Q: The target is a bacterial RNA polymerase sigma-70 factor of the ECF subfamily, and the binder is a 90-residue minibinder.

Target sequence: MNSNSDKALMMKVKNGDLDKLGLLFERYHRPLFGYFYRMSKEQEVSEDLVQSVFERLLKYRQTYSGDGKFSTWLFSIARNAHIDHYRKEQRNGVTLEIDENRLEAEDNGQELLVRNKADKKEILEKALDLLEEEKREIIILSRYEGLKYKEIAELYDTTEGAVKVKMFRAMKELKNLVNQIDKDCSYG

Starting binder: MSQKERILAQIDQFKITLKKLERDTSDLETIKRFQLLFANHFAKEISKLKGINVRVEQVKLNYFKIFINGDKEGREVSLEELLEIFKELL

Predicted structure:
């Protein structure tokens, strides 16, 4: 399915054919969950935020202009939902040190040889968790969700050049973290 | 996480999000469609996971008919009852 098909479906949703929302949901509920889960590693929060995206999509459907890709507009909603959630948690005094503590809890003294695709995926996920949030998000949006740099620039209200620089730095740090985690497993 | 645990988490979260939506808007069509969107989703996911045919039709706001396998007449239930039936099927 392509972005022109998404636009046509959302225009029908906007014009009152709300049954077409089900098709968009089937396309996007898993990518949305993946975005939220990679951002936070909190499964229940991620399920809440997927549902919040579709709640907001329904409430704000008239703001969809049709000028850009539907997925860019959808991920603007998702990003706002993520930010709003953590603004509430920060106001409530909750700190987000979970990723560091989770890594310590997973250190069972097992030495695993990382030679297959599943083991490399686990190392990548751990490295993503160690990145600062902005670097993690840009990698997720580009490499996992398939947004183009121009689309990410629109989402961040910045230039494509700034996105390219940010992506280069994020990928460099990610690669260093992957190598460090792999090296620690090899020498342990 | 198992697929069962994921669907259960989605149902629990749906109750929370629905209450928020009902507090935030008086647009009954939006609320009705949100209910239908997720009722259909849960029926489809349960059908795939359990190898059965679960289908729903929305009668009106907060009320559905559920059809399981060869049940031609269905059973009219409230949304709350529907969600409990979904949990029992899992």
């Amino acid at each position: 399915m392509n972005s022109n098909s998404d636009k046509a479906l959302m225009m029908k949703v906007k014009n009152g054919d709300l049954d077409k929302l089900g098709l968009l949901f089937e396309r996007y509920h898993r990518p949305l969950f993946g975005y939220f889960y990679r951002m936070s590693k909190e499964q229940e929060v991620s399920e809440d935020l997927v549902q919040s995206v579709f709640e907001r999509l329904l409430k704000y459907r008239q703001t969809y202009s049709g000028d850009g890709k539907f997925s860019t507009w959808l991920f603007s909603i998702a990003r706002n939902a993520h930010i709003d959630h953590y603004r509430k948690e920060q106001r409530n005094g909750v700190t987000l040190e979970i990723d560091e503590n989770r890594l310590e809890a997973e250190d069972n003294g097992q030495e695993l040889l990382v030679r297959n695709k599943a083991d490399k995926k686990e190392i990548l996920e751990k490295a993503l968790d160690l990145l600062e949030e902005e670097k993690r998000e840009i990698i997720i949006l580009s490499r996992y969700e398939g947004l183009k740099y121009k689309e990410i620039a629109e989402l961040y209200d910045t230039t494509e050049g700034a996105v390219k620089v940010k992506m280069f730095r994020a990928m460099k740090e990610l690669k260093n973290l992957v190598n460090q985690i792999d090296k620690d497993c090899s020498y342990g | 996480m198992s697929q069962k645990e994921r669907i259960l988490a989605q149902i629990d979260q749906f109750k929370i999000t629905l209450k928020k939506l009902e507090r935030d808007t008086s647009d009954l069509e939006t609320i009705k469609r949100f209910q239908l969107l997720f009722a259909n989703h849960f029926a489809k996911e349960i059908s795939k996971l359990k190898g059965i045919n679960v289908r729903v039709e929305q009668v009106k706001l907060n009320y559905f008919k559920i059809f399981i396998n060869g049940d031609k007449e269905g059973r009219e239930v409230s949304l709350e009852e529907l969600l409990e039936i979904f949990k029992e099927l899992l």

What is the site like?

A: It is a helical surface that mixes hydrophobic residues, such as F25, F54 and L58, with polar and charged ones, such as E47, D48, Q51 and E55. All structures and outcomes here are computed predictions, unconfirmed by experiment. Each variant is compared with the parent sequence, meaning the best design so far.

Q: What does K to I at position 44, in the binder's second helix, do?

A: Predicted binding is much weaker. The lysine forms a salt bridge with target E26, and with isoleucine the binder cannot be placed reliably. The missing positive charge is a likely cause.

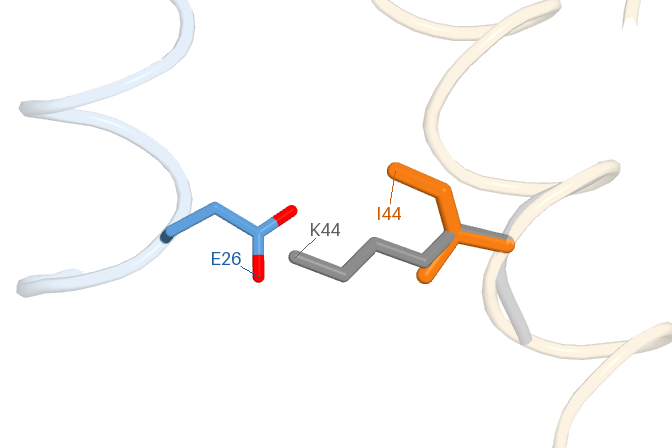
K to I at position 44, overlaid on the parent pose near target E26, with the old side chain gray, the new one orange and target residues blue. Throughout, dashed lines are the polar contacts of just the one model drawn; a bond that most other predictions lack is treated as absent in the text.

Q: And L to N at position 21, in the first helix?

A: This variant ranks far lower. Binder L21 rests against target E55 and K59, probably along their hydrocarbon stems. Polar asparagine may suit that surface poorly, and the binding arrangement becomes uncertain.

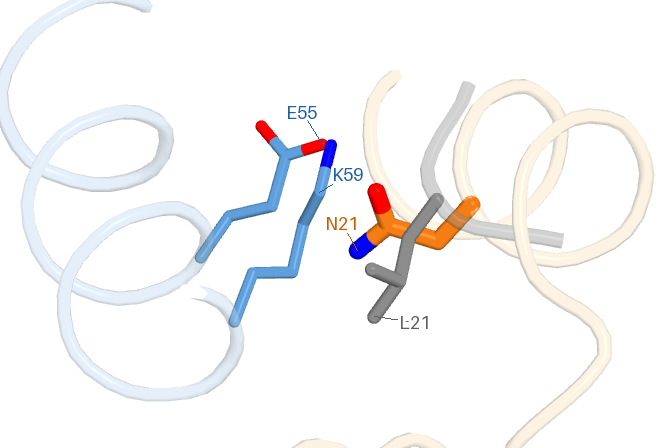
L to N at position 21, overlaid on the parent pose beside target E55 and K59.

Q: What about L to W at position 37, in the second helix?

A: It is predicted to weaken binding greatly. The leucine nestles against the target's L21, F25 and F54, while the variant has no dependable pose. Tryptophan is also hydrophobic, but may be too bulky for this patch.

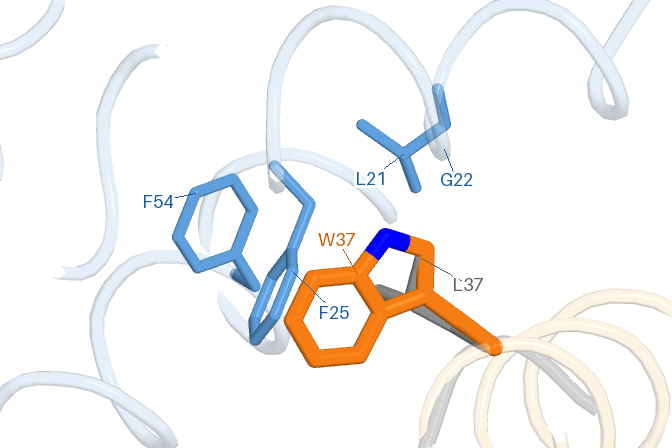
L to W at position 37, overlaid on the parent pose among target L21, G22, F25 and F54.

Q: How does Q to M at position 13, in the first helix, fare?

A: The variant is predicted to bind far more weakly. Glutamine lies against target D48, and methionine leaves the binder's placement in doubt. This acidic stretch may prefer a polar neighbor.

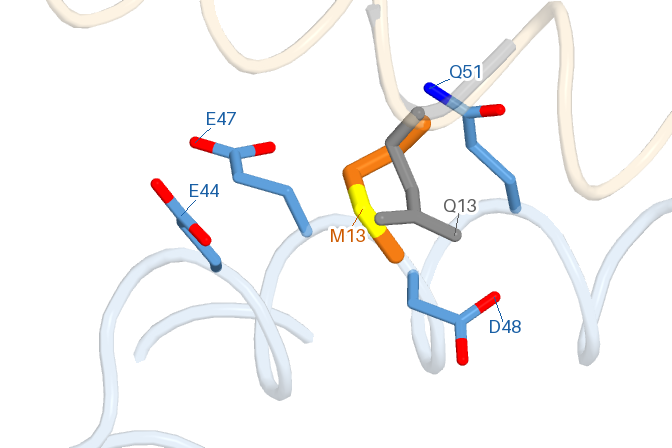
Q to M at position 13, overlaid on the parent pose near target E44, E47, D48 and Q51.

Q: Back at position 21, what does L to A do?

A: Predicted binding is much weaker, with no clear docking arrangement. Alanine probably cannot reach target E55 and K59 as leucine does. Taken with the asparagine variant, this suggests a need for both size and hydrophobic character.

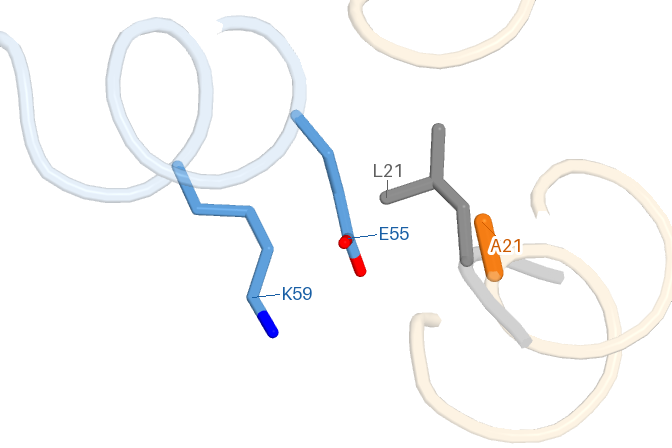
L to A at position 21, overlaid on the parent pose beside target E55 and K59.

Q: What happens with D to A at position 24, in the first helix?

A: It ranks lower. The aspartate sits near target E55, another negative charge, whereas alanine makes no lasting contact and the binder adopts a different pose. Removing an apparent repulsion need not help, perhaps because the residue has another role.

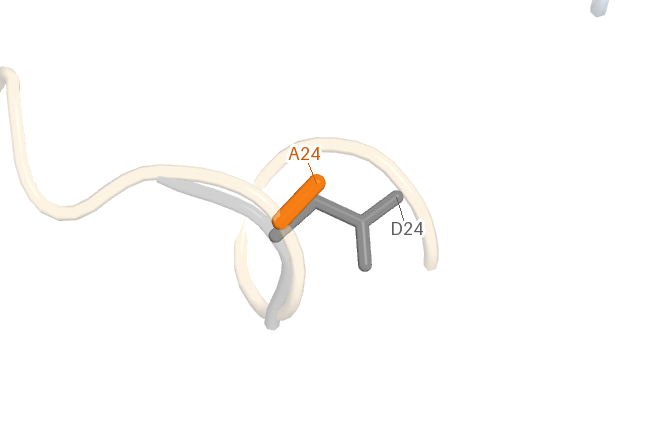
D to A at position 24, with the parent binder overlaid on the new pose and no target residue near enough to draw.

Q: What about T to R at position 30, in the second helix?

A: This variant is predicted to bind much more weakly. Threonine touches target L58 and hydrogen bonds to target R61, while arginine leaves the pose uncertain. A long, positive side chain may crowd this spot and repel R61.

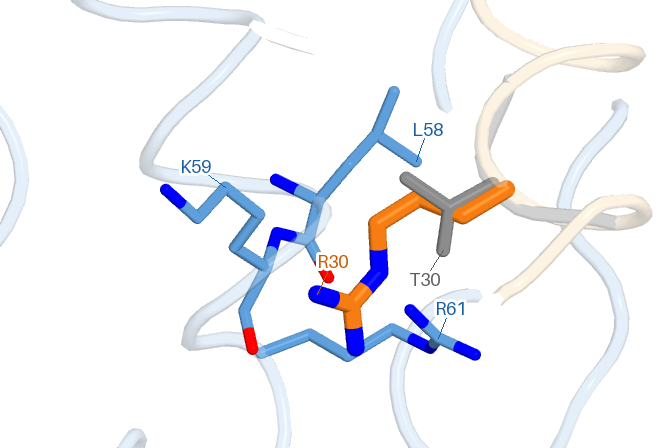
T to R at position 30, overlaid on the parent pose near target L58, K59 and R61.

Q: And D to E at position 24?

A: That change is predicted to weaken binding sharply, leaving the pose unresolved. Glutamate's extra length might push its charge closer to target E55. Aspartate outranks both replacements, though its contacts do not fully explain why.

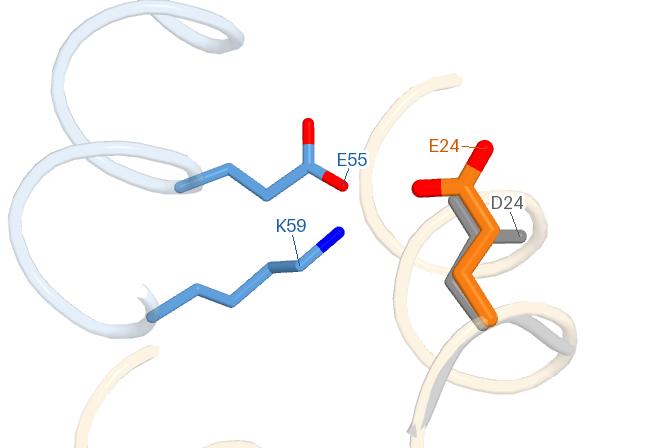
D to E at position 24, overlaid on the parent pose near target E55 and K59.

Q: How does R to G at position 33, in the second helix, fare?

A: It ranks far lower. Arginine leans on target L18, and the variant has no trustworthy placement. Glycine has no side chain to make that contact and may also loosen the helix.

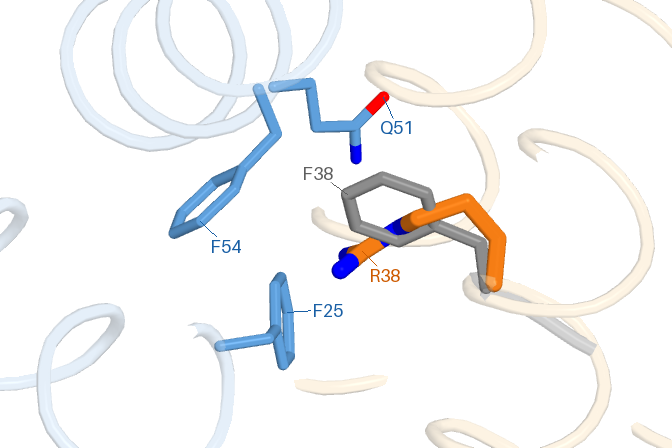
F to R at position 38, overlaid on the parent pose near target F25, Q51 and F54.

Q: And how does F to R at position 38, in the same helix, compare with the parent sequence?

A: As with R to G at position 33, predicted binding is much weaker and the pose is uncertain. The phenylalanine ring sits against target F25 and Q51, so arginine probably brings a charge into a partly hydrophobic spot. Neither change is kept, and the starting binder remains the parent sequence.

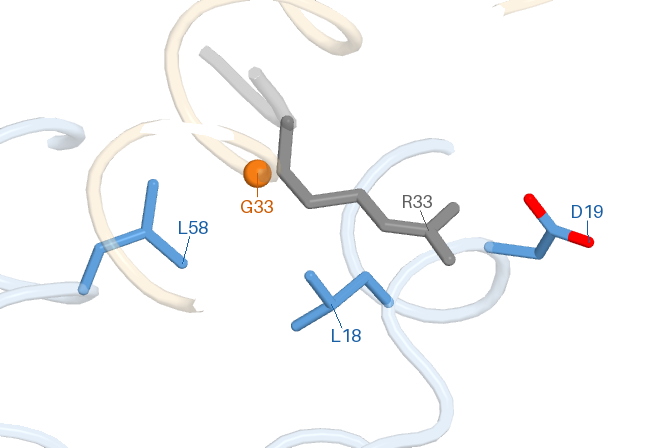
R to G at position 33, with target L18, D19 and L58.

Q: What does A to Y at position 9, in the first helix, do?

A: Predicted binding is much stronger, and this variant becomes the parent sequence. Alanine makes no lasting contact, whereas tyrosine lies against target E44, E47 and D48 and hydrogen bonds to D48. A broad ring with a polar tip plausibly suits this acidic patch. Among other shifts, binder D27 gains a salt bridge with target R61, while binder T17 loses its hydrogen bond to target D48 and its packing against target Q51.

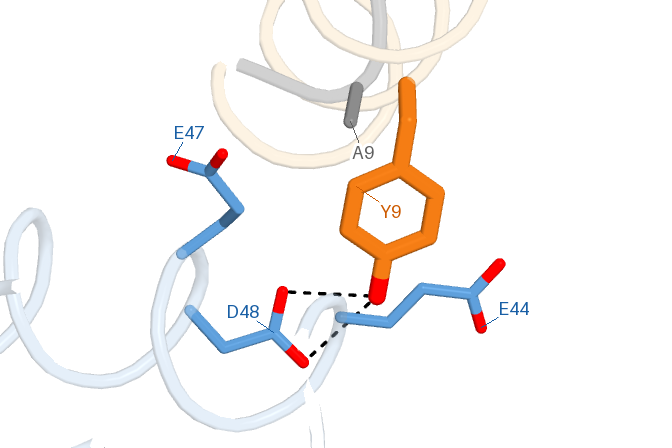
A to Y at position 9, with target E44, E47 and D48.

Q: What about T to A at position 30?

A: The variant is predicted to bind more tightly, so A30 joins Y9 in the parent sequence. Alanine keeps the contact with target L58 but gives up the hydrogen bond to target R61, and binder T17 again rests against target Q51. The smaller side chain may let the helices settle more comfortably.

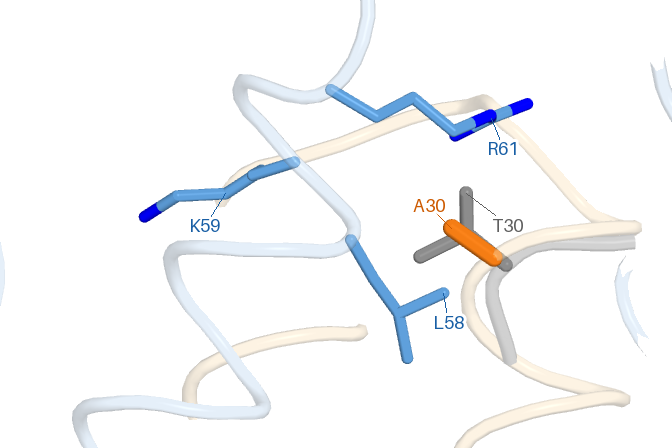
T to A at position 30, with target L58, K59 and R61.

Q: And A to D at that same position?

A: It ranks far lower. Aspartate forms a salt bridge with target R61 but loses the contact with target L58, and binder F34 parts from target F54. Across the four residues seen here, a small, uncharged fit seems to matter more than pairing with R61.

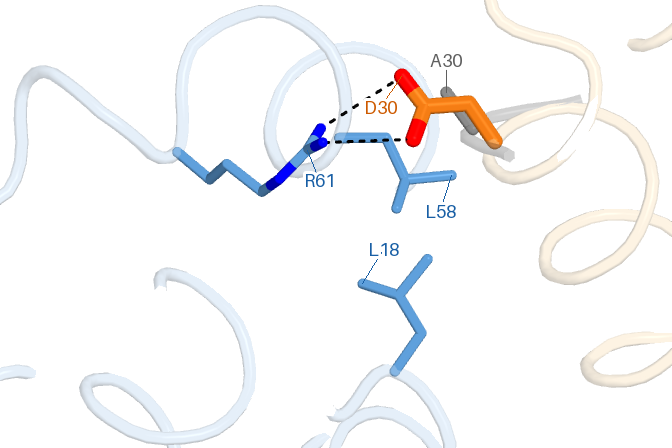
A to D at position 30, with target L18, L58 and R61.

Q: What happens with H to Y at position 41, in the second helix?

A: Predicted binding is essentially unchanged, so histidine stays. Both rings rest on target F25, and tyrosine also reaches target H29 without evident benefit.

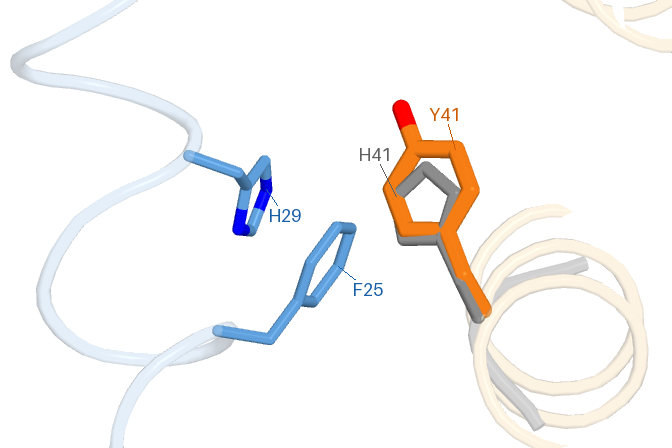
H to Y at position 41, with target F25 and H29.

Q: How does F to I at position 34, in the second helix, fare?

A: It is predicted to weaken binding greatly. Phenylalanine spans target F54, E55 and L58, and with isoleucine the binder's placement is unreliable. The smaller, branched side chain probably cannot cover the same surface.

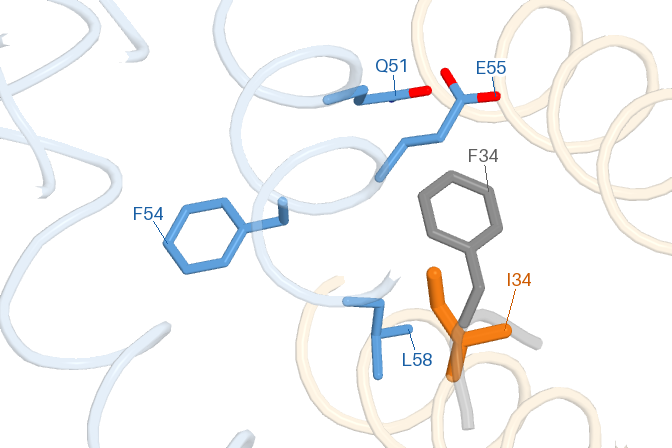
F to I at position 34, with target Q51, F54, E55 and L58.

Q: What about R to V at position 6, in the first helix?

A: It ranks about level with the parent sequence, which keeps arginine. That residue lies against target E47 and forms a salt bridge with it, while valine only grazes target Q43 and E47. The bridge apparently adds little overall.

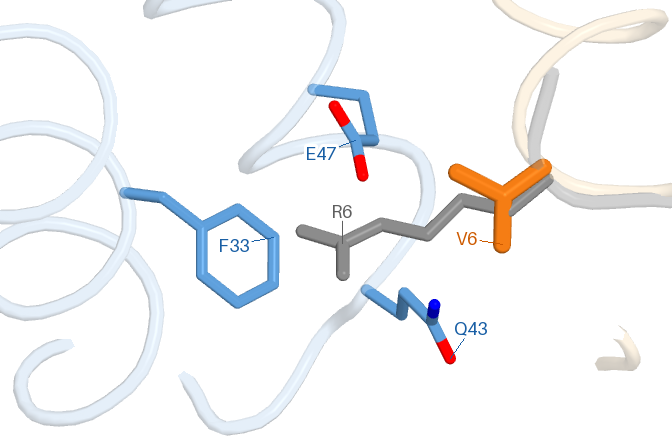
R to V at position 6, with target F33, Q43 and E47.

Q: And F to I at position 14, in the first helix?

A: Predicted binding is much weaker. Binder F14 makes a backbone hydrogen bond to target Q51, whereas isoleucine simply rests against Q51, and binder A30 loses touch with target L58. The ring may help position the helices, though the contacts alone do not explain so large a drop.

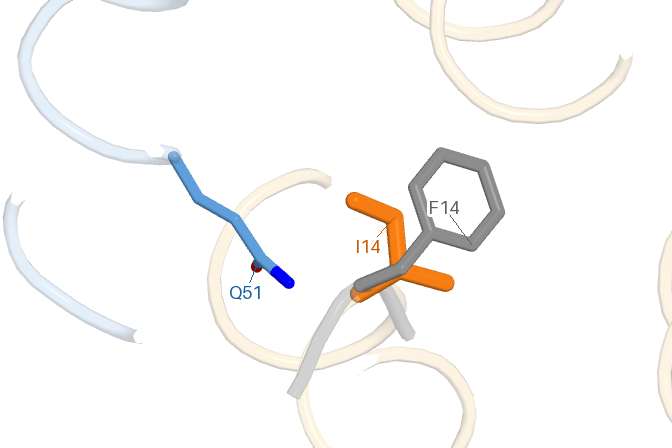
F to I at position 14, with target Q51.

Q: Which design ranks highest overall?

A: It is the one with A to Y at position 9 and T to A at position 30. It is predicted to bind far more tightly than the starting binder, and its interface is modelled with confidence.

Final binder: MSQKERILYQIDQFKITLKKLERDTSDLEAIKRFQLLFANHFAKEISKLKGINVRVEQVKLNYFKIFINGDKEGREVSLEELLEIFKELL

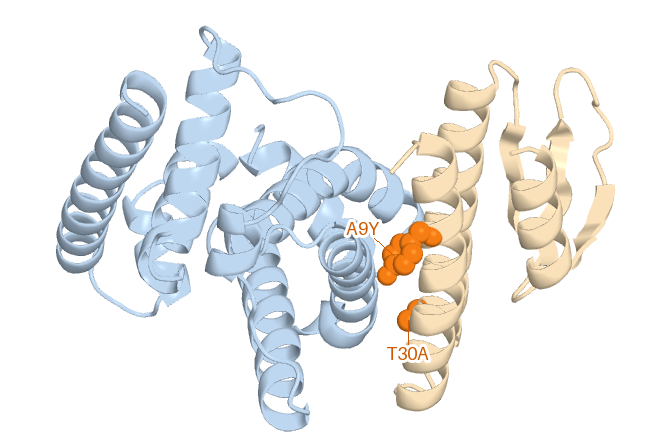
The whole final complex, with the target pale blue, the binder pale orange and the changed side chains, Y9 and A30, as orange spheres.

Q: What does this target want from a binder?

A: Along the binder's second helix, the predictions favor hydrophobic F34, L37 and F38 against the patch around target F25, F54 and L58. They also favor a small alanine at position 30, R33 beside target L18 and D19, and a positive K44 facing target E26. Along the first helix, they favor Y9 and polar Q13 at the acidic patch around target D48, F14 beside target Q51, and L21 and D24 near target E55 and K59.

Positions 6 and 41 each tolerate the one replacement examined. The predictions argue against a charge at position 30 or 38, tryptophan's bulk at 37, glycine at 33, a small or polar residue at 21, and isoleucine at 14, 34 or 44.